Substitutions in a minibinder for an Ammonifex protein

The target is a nucleotidyltransferase domain-containing protein from Ammonifex.

Target sequence: MRVAWKEDKRRKRLLLKELKRIISFCPRLKFKKLYVFGSLVRDEVTAGSDLDLLAVQETELPWLERLEVFFREVQPRVAIDILIYTPEELAELASSRDFVRRILEEGRLVYEEKPEGRS

Starting binder sequence: QEEEIRRFINEALQFLFSEEGRKNRKLARRLYQELKRLIRDHQKDGDGDYAEFLRRLRELWRRYRKRFEQQQ

Here is the predicted structure of the unmutated complex.
Amino acid sequence: MRVAWKEDKRRKRLLLKELKRIISFCPRLKFKKLYVFGSLVRDEVTAGSDLDLLAVQETELPWLERLEVFFREVQPRVAIDILIYTPEELAELASSRDFVRRILEEGRLVYEEKPEGRS
Amino acid sequence: QEEEIRRFINEALQFLFSEEGRKNRKLARRLYQELKRLIRDHQKDGDGDYAEFLRRLRELWRRYRKRFEQQQ
């Protein structure tokens, strides 16, 4: 058994642990939805894999400031690749960009804001 | 090239707000302001030259990584 397989499994556990932690931040960050995509979803995690995320947030902040708030508040413990879009931006990008459309088709929804009163 | 730019910016921001980047808050703040300026300038040019934008991002990062190291 090669050492690389043990490190891949360890990396996968670290990514999953960090994902759970980030999900707990979603209410405070006012994320409406959070998707995970990439190697974690495809079960292809290697020792060098990032945690790949797409968040939906209703915000007036410019794109860079959304990321600033995320990294300041969360201070992730693994390498992260995160996209933060508004609902309007996501709808437009999903129709015009194969990359974004694939994330929505192949990704896994891991957090969704619940409406008050549970309608 | 958009993916490379996105990953670069994610890496830079993660560093800026990491324990290492916070060791010199004034320098980190300056890097962040220059990053914002580069992004704004790129958007004003209509997002037309991703290769040049990426080159400028890499130069900015290299310069500031050197300054962070010298503050040790």
């Amino acid at each position: 058994m090669r050492v690389a397989w043990k490190e891949d499994k360890r990396r996968k556990r670290l990514l999953l642990k960090e994902l759970k932690r980030i999900i707990s931040f979603c209410p405070r960050l006012k994320f409406k939805k959070l998707y995970v995509f990439g190697s974690l979803v495809r079960d292809e995690v290697t020792a060098g894999s990032d945690l790949d995320l797409l968040a939906v947030q209703e915000t007036e902040l410019p794109w860079l400031e959304r990321l600033e708030v995320f990294f300041r508040e969360v201070q992730p413990r693994v390498a992260i690749d995160i996209l933060i879009y508004t609902p309007e931006e996501l709808a437009e990008l999903a129709s015009s960009r194969d990359f974004v459309r694939r994330i929505l088709e192949e990704g896994r929804l891991v957090y969704e804001e619940k409406p008050e009163g549970r309608s | 090239q958009e993916e490379e730019i996105r990953r670069f910016i994610n890496e830079a921001l993660q560093f800026l707000f990491s324990e290492e980047g916070r060791k010199n808050r004034k320098l980190a703040r300056r890097l962040y302001q220059e990053l914002k300026r580069l992004i704004r300038d790129h958007q004003k040019d209509g997002d037309g030259d991703y290769a040049e934008f990426l080159r400028r991002l890499r130069e900015l990062w290299r310069r500031y990584r050197k300054r962070f190291e010298q503050q040790q």

All structures and binding outcomes here are computed predictions, and none comes from an assay.

Variant 1. The starting binder is the reference, the best design so far, against which a variant is compared. In its first helix, Glu2 forms a salt bridge with target Arg97, Asn10 touches target Phe71 and Asp81 and hydrogen-bonds to the Ile82 backbone, and Phe17 lies against target Glu68, Phe71 and Arg72. With Glu2Arg, Asn10Arg and Phe17Trp, would the binder lose grip? Prediction: yes, its grip would loosen. Arg10 pairs with target Asp81, but binder Arg7 loses that partner, and Trp17 misses target Glu68. Repulsion between Arg2 and target Arg97 may add to the cost.

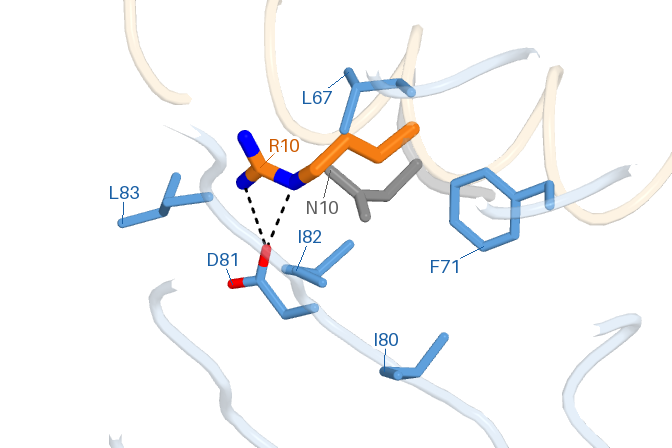
Asn10Arg near target Phe71, Asp81 and Ile82, with the old side chain gray, the new one orange and target residues blue. Dashes in these pictures mark polar contacts in a single prediction; only those that persist from model to model count as bonds in the text.

Variant 2. Binder Ile9 touches target Trp63, while Gln14 touches target Phe71 and hydrogen-bonds to the Val78 and Ile80 backbone. In the third helix, Lys36 meets target Leu64, and Ile39 meets target Trp63 and Leu64. Would Ile9Val, Gln14Tyr, Lys36His and Ile39Thr hurt binding? Prediction: yes, they are expected to hurt. The hydrophobic contacts persist and His36 hydrogen-bonds to target Glu65, but Tyr14 rests on the target loop without glutamine's backbone bonds, one possible cause.

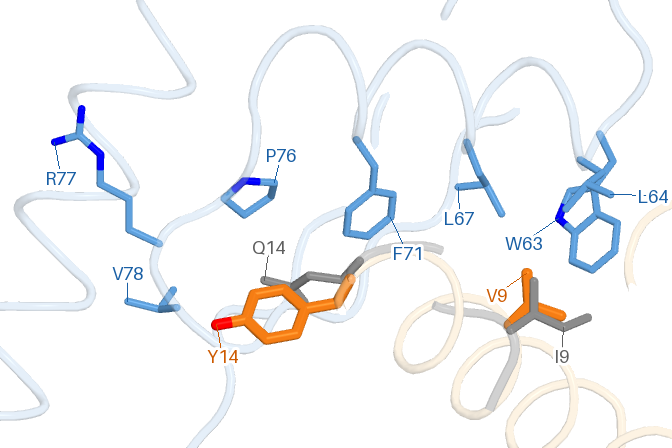
Gln14Tyr and Ile9Val with target Trp63, Phe71, Pro76 and Val78.

Variant 3. Binder Arg6 pairs with target Asp81 and lies against Leu83 and Phe99, Gln14 holds the target backbone, and Lys36 touches target Leu64. Would I regret ordering Arg6Lys, Gln14Asn and Lys36Tyr? Prediction: probably, as modelled binding gets far worse. No reliable bound arrangement emerges, so there are no contacts to explain the loss.

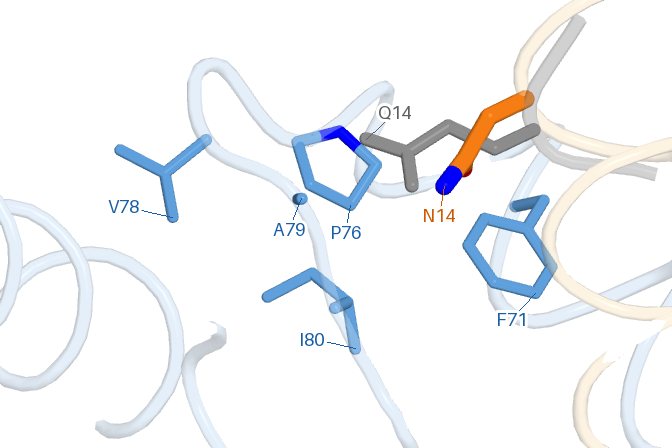
Gln14Asn laid onto the reference pose, near target Phe71, Val78 and Ile80.

Variant 4. Gln14His alone replaces the glutamine that touches target Phe71 and bonds to the Val78 and Ile80 backbone. Is this a weaker or stronger partner? Prediction: apparently neither. His14 keeps the Phe71 contact and bonds to the backbone of target Pro76 instead, which may compensate.

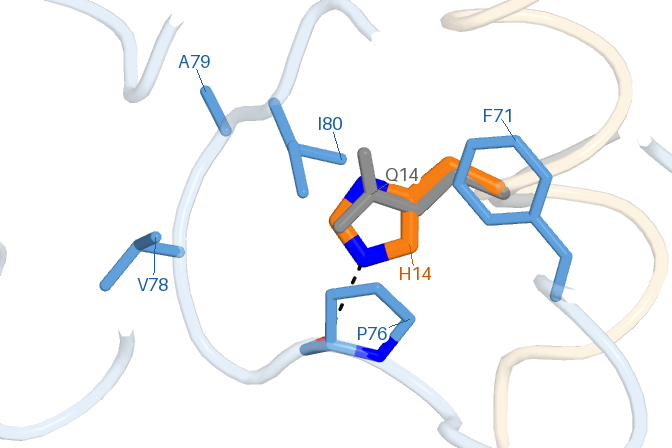
Gln14His beside target Phe71, Pro76, Val78 and Ile80.

Variant 5. Gln14Asn alone shortens that same backbone-binding side chain by one carbon. Is it harmful or helpful? Prediction: very harmful, apparently. Asn14 still bonds to target Ile80 but not Val78. Binder Arg7, Asn10 and Phe17 also lose contacts with target Asp81, Phe71 and Glu68, respectively. The shorter amide may reach the backbone only by shifting the helix, and could account for variant 3 as well.

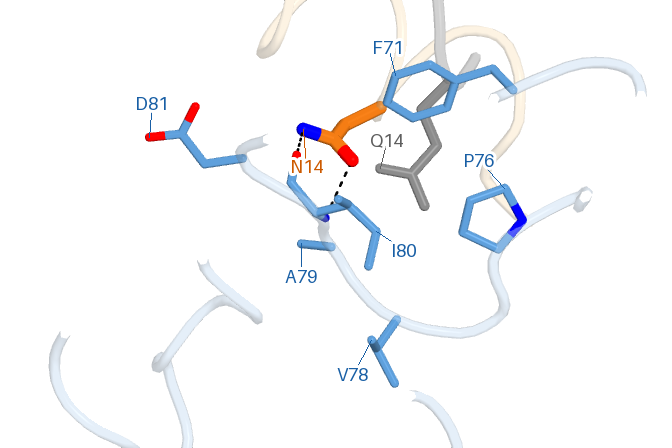
Gln14Asn beside target Phe71, Ala79 and Ile80.

Variant 6. Binder Leu13 sits against target Leu64, Leu67 and Phe71. Along the same helix, Ile9 meets target Trp63, Gln14 the target backbone, and Phe17 target Glu68, Phe71 and Arg72. Would Ile9Thr, Leu13Phe, Gln14Glu and Phe17Met cost the binder its grip? Prediction: yes, it would loosen greatly. The complex has no dependable geometry, and with so much of the helix face altered, no single substitution can be blamed.

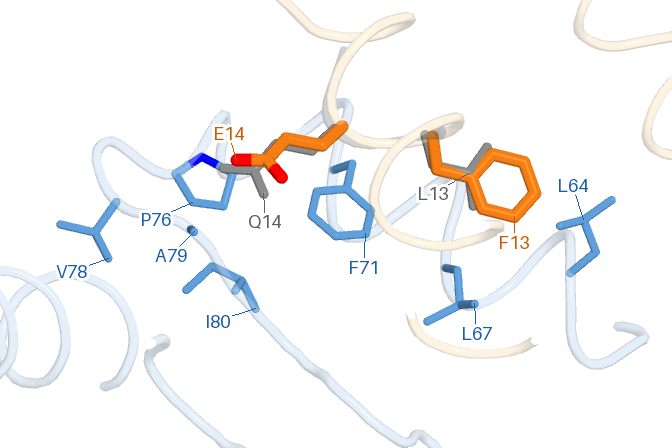
Leu13Phe and Gln14Glu laid onto the reference pose, near target Leu67, Phe71 and Ile80.

Variant 7. Leu13Lys changes only the leucine facing target Leu64, Leu67 and Phe71. Would it hurt how the binder sticks? Prediction: yes, badly. The binder finds no convincing placement, probably because burying a charge against this hydrophobic patch means stripping away its water.

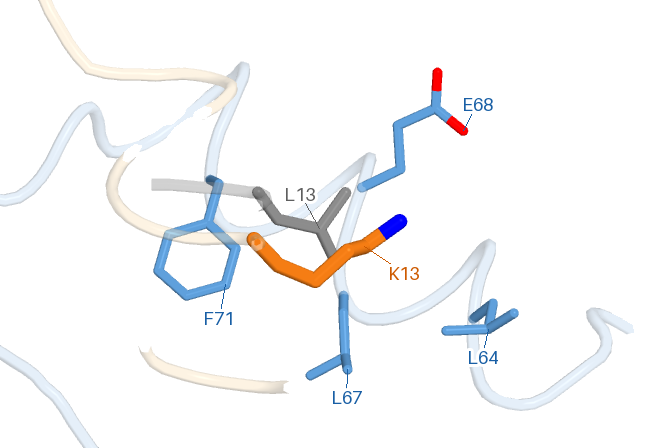
Leu13Lys with target Leu64, Leu67, Glu68 and Phe71.

Variant 8. Binder Asn10 bonds to the target Ile82 backbone, Leu13 covers the hydrophobic patch, and Arg22, in the second helix, grazes target Gln75. Tyr32, in the third, touches target Leu64 and hydrogen-bonds to Glu68. Would I regret ordering Asn10Gln, Leu13Lys, Arg22Phe and Tyr32Asn? Prediction: probably, since computed binding falls sharply. The placement is again uncertain. Leu13Lys does this unaided, so little is learned about the others.

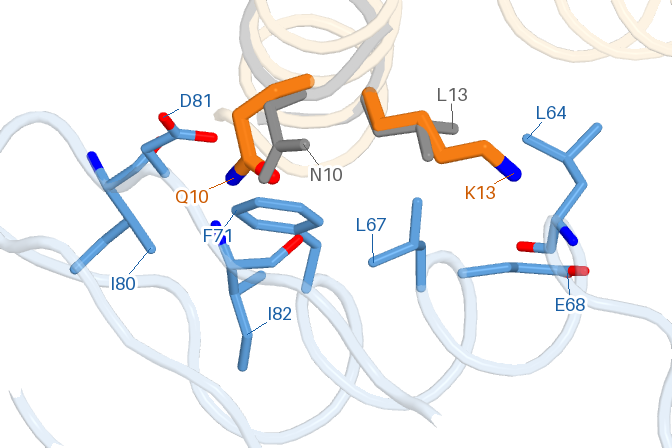
Asn10Gln and Leu13Lys laid onto the reference pose, near target Leu67, Phe71 and Ile82.

Variant 9. Arg6Tyr removes the arginine that pairs with target Asp81 and touches Leu83 and Phe99. Is the variant a weaker or stronger partner? Prediction: neither, it appears. Tyr6 lies against target Trp63 and Leu83 and hydrogen-bonds to Tyr85, while binder Asn10 gains contact with target Ile82. These gains seem to offset the lost salt bridge.

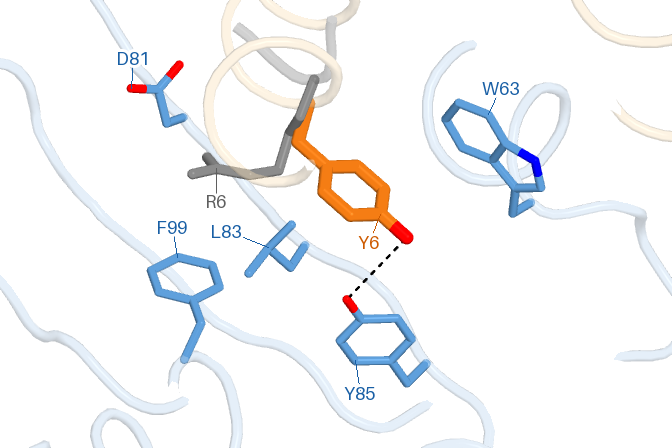
Arg6Tyr among target Trp63, Asp81, Leu83, Tyr85 and Phe99.

Variant 10. Binder Glu2 and Arg6 pair with target Arg97 and Asp81, Leu13 covers the hydrophobic patch, and Gln14 holds the target backbone. Are Glu2Tyr, Arg6Met, Leu13Phe and Gln14Glu harmful or helpful together? Prediction: severely harmful, apparently. No trustworthy complex forms. The last two also occur in variant 6: phenylalanine may crowd the patch, and glutamate cannot donate hydrogen bonds to backbone carbonyls, but neither is tested alone.

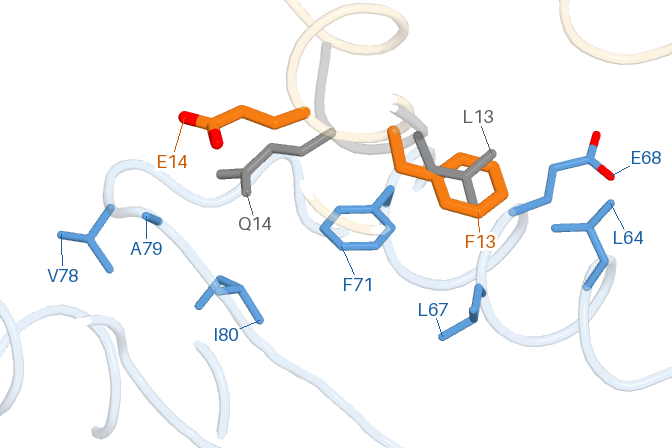
Leu13Phe and Gln14Glu laid onto the reference pose, near target Leu64, Phe71 and Val78.

Variant 11. Phe17Tyr adds a hydroxyl to the ring lying against target Glu68, Phe71 and Arg72. Would the binder lose grip? Prediction: no, its grip would tighten. Tyr17 keeps those contacts and hydrogen-bonds to target Glu68, which loses its bond to binder Tyr32 and gains contact with binder Leu13. The hydroxyl probably suits this charged rim of the patch while the ring preserves the packing. This variant becomes the reference.

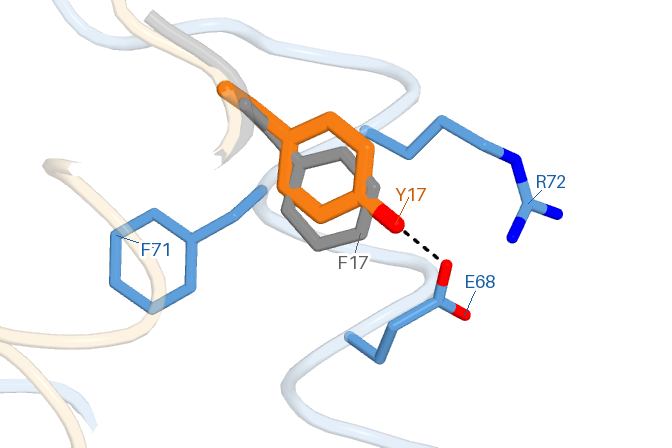
Phe17Tyr against target Glu68, Phe71 and Arg72.

Variant 12. In the new reference, binder Gln14 touches target Phe71 and bonds to the backbone of Pro76, Val78 and Ile80. Would Gln14His hurt binding here? Prediction: no, likely no real effect. His14 retains the Phe71 contact and the Pro76 bond, again suggesting that histidine can stand in for glutamine.

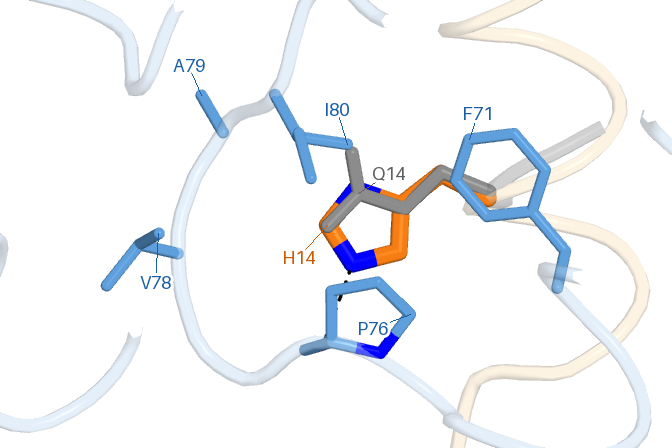
Gln14His with target Phe71, Pro76 and Ile80.

Variant 13. Binder Tyr32 touches target Leu64 and Glu68, Ile39 touches target Trp63 and Leu64, and Gly48 lies in a loop without lasting target contact. Would I regret ordering Tyr32Phe, Ile39Val and Gly48Ala? Prediction: not really, as modelled binding is about unchanged. Phe32 and Val39 keep the same partners, and Ala48 gains none. The Tyr32 hydroxyl may be dispensable now that Tyr17 bonds to target Glu68.

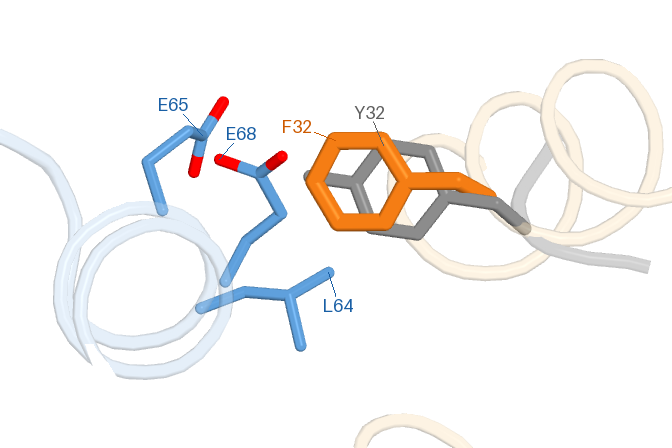
Tyr32Phe near target Leu64, Glu65 and Glu68.

Variant 14. Binder Glu2 pairs with target Arg97, Asn10 and Gln14 bond to the target backbone, and Lys36 touches target Leu64. Do Glu2Phe, Asn10Ala, Gln14Arg and Lys36Arg make a weaker or stronger partner? Prediction: weaker, it appears. Arg36 gains a salt bridge to target Glu65, but Phe2 has no steady partner and the backbone bonds vanish. Binder Arg7 also loses target Asp81, and Tyr32 loses target Leu64. Together these losses probably outweigh the new charge pair.

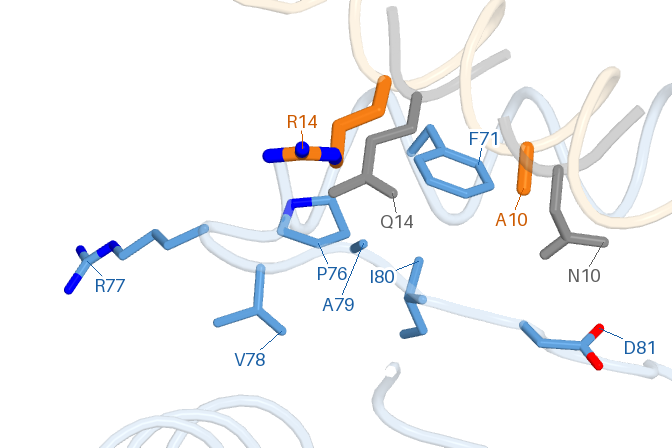
Gln14Arg and Asn10Ala near target Phe71, Pro76, Val78 and Asp81.

Variant 15. Ile9Tyr puts an aromatic ring where isoleucine touches target Trp63. Is it harmful or helpful? Prediction: strongly harmful, apparently. Tyr9 touches target Trp63 and Leu64, and binder Glu3 reaches target Phe99. These added contacts do not explain the drop, though the ring may be too bulky to let the helix sit well.

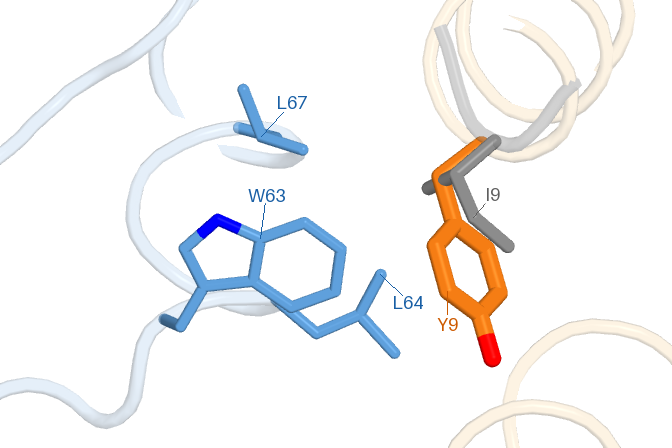
Ile9Tyr beside target Trp63, Leu64 and Leu67.

Variant 16. Ile9Val trims one carbon from the same side chain facing target Trp63. Would the binder lose grip? Prediction: no, its grip stays about the same. Val9 still touches target Trp63, and binder Leu35 now meets target Leu64. A compact hydrophobic residue seems sufficient here. The reference keeps Ile9.

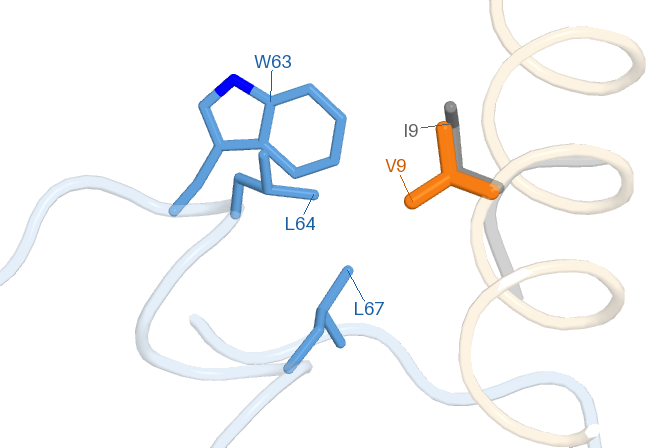
Ile9Val beside target Trp63, Leu64 and Leu67.

Variant 17. Binder Arg7 pairs with target Asp81, Arg25 in the third helix has no regular target partner, Lys36 touches target Leu64, and Ile39 touches target Trp63 and Leu64. Would Arg7Lys, Arg25Pro, Lys36Ala and Ile39Val hurt binding? Prediction: no, they should help. Lys7 touches target Asp81 without a salt bridge, and Pro25 stays off the target. Ala36 only brushes target Leu64, Val39 keeps both partners, and binder Leu35 joins them at Leu64. Smaller side chains may let this helix settle better, but no substitution is isolated. All four enter the reference.

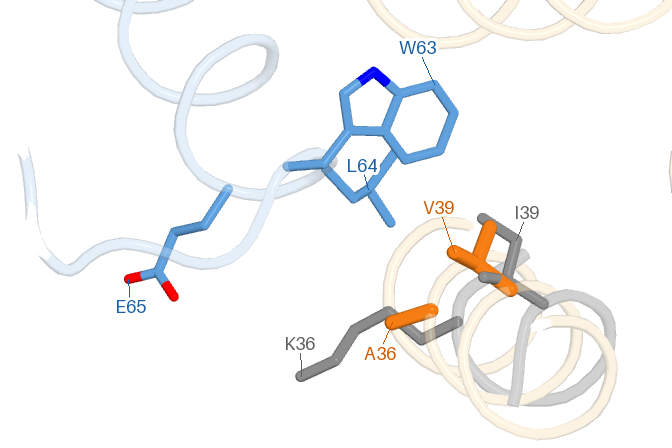
Ile39Val and Lys36Ala near target Trp63, Leu64 and Glu65.

Variant 18. Binder Glu2 pairs with target Arg97, Asn10 bonds to the target Ile82 backbone, and Tyr17 bonds to target Glu68. Would I regret ordering Glu2Arg, Asn10Leu and Tyr17Phe? Prediction: probably, as computed binding gets worse. Arg2 faces a like charge, Phe17 lacks the hydroxyl, and Leu10 trades its hydrogen bond for packing against target Leu67, Phe71 and Asp81. Binder Arg6 also loses target Phe99, Gln14 its bond to target Ile80, and Leu35 target Leu64. Undoing Phe17Tyr likely explains part of the decline.

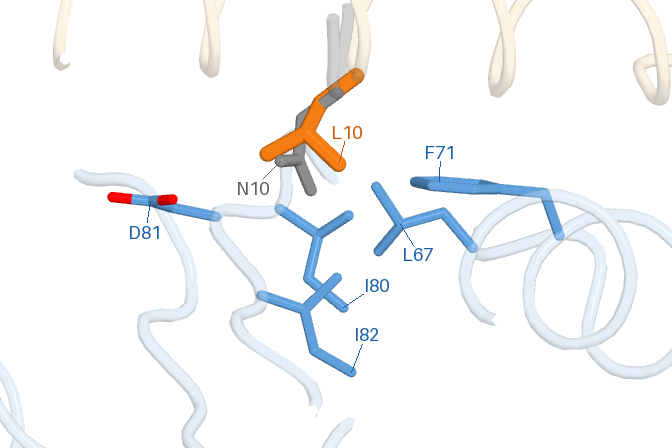
Asn10Leu among target Leu67, Phe71, Asp81 and Ile82.

Variant 19. Binder Ile9 touches target Trp63, while Ala12 and Leu16, on the same helix, have no consistent target contact. Do Ile9Val, Ala12Ile and Leu16Met make a weaker or stronger partner? Prediction: stronger, it appears. Val9 keeps its contact and the other two gain none, so the contacts leave the improvement unexplained. Since Ile9Val alone was neutral earlier, Ile12 and Met16 might help by adjusting packing within the binder. All three are carried forward.

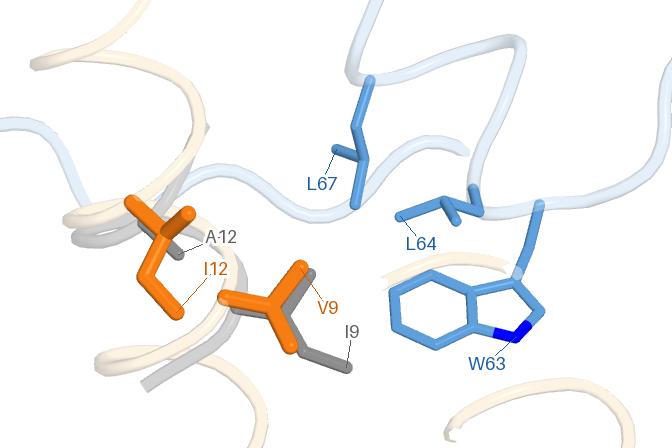
Ile9Val and Ala12Ile near target Trp63, Leu64 and Leu67.

Variant 19 is the best design overall, with a confidently modelled interface and far better predicted binding than the start. It carries Arg7Lys, Ile9Val, Ala12Ile, Leu16Met, Phe17Tyr, Arg25Pro, Lys36Ala and Ile39Val.

Final binder sequence: QEEEIRKFVNEILQFMYSEEGRKNPKLARRLYQELARLVRDHQKDGDGDYAEFLRRLRELWRRYRKRFEQQQ

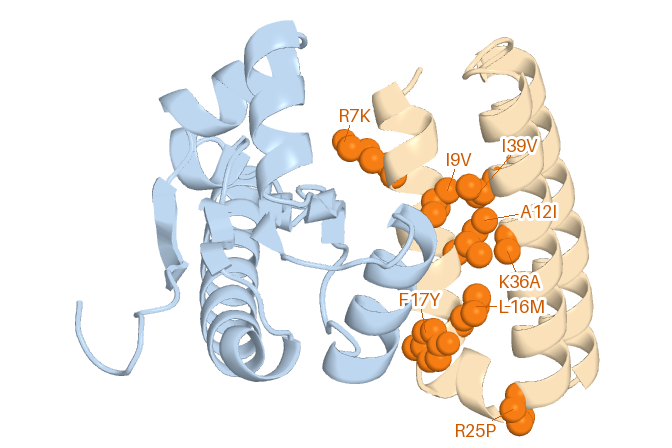
The final complex, with the target pale blue, the binder pale orange and side chains that differ from the start as orange spheres.

The predictions favor hydrophobic cover for target Trp63, Leu64, Leu67 and Phe71: leucine at binder position 13, valine or isoleucine at 9 and 39, and support from Tyr32 and Leu35. At the edges they favor hydrogen bonds, from tyrosine at 17 to target Glu68 and from glutamine or histidine at 14 to the target backbone around Pro76 to Ile80. Position 6 accepts arginine or tyrosine. Binder Asn10, bonded to the target Ile82 backbone, and Glu2, paired with target Arg97, look worth keeping, although neither is changed alone.

The predictions argue most clearly against lysine at binder position 13, the bulk of tyrosine at 9 and the short reach of asparagine at 14. More tentatively, they disfavor a positive charge facing target Arg97 and giving up backbone hydrogen bonds for extra packing.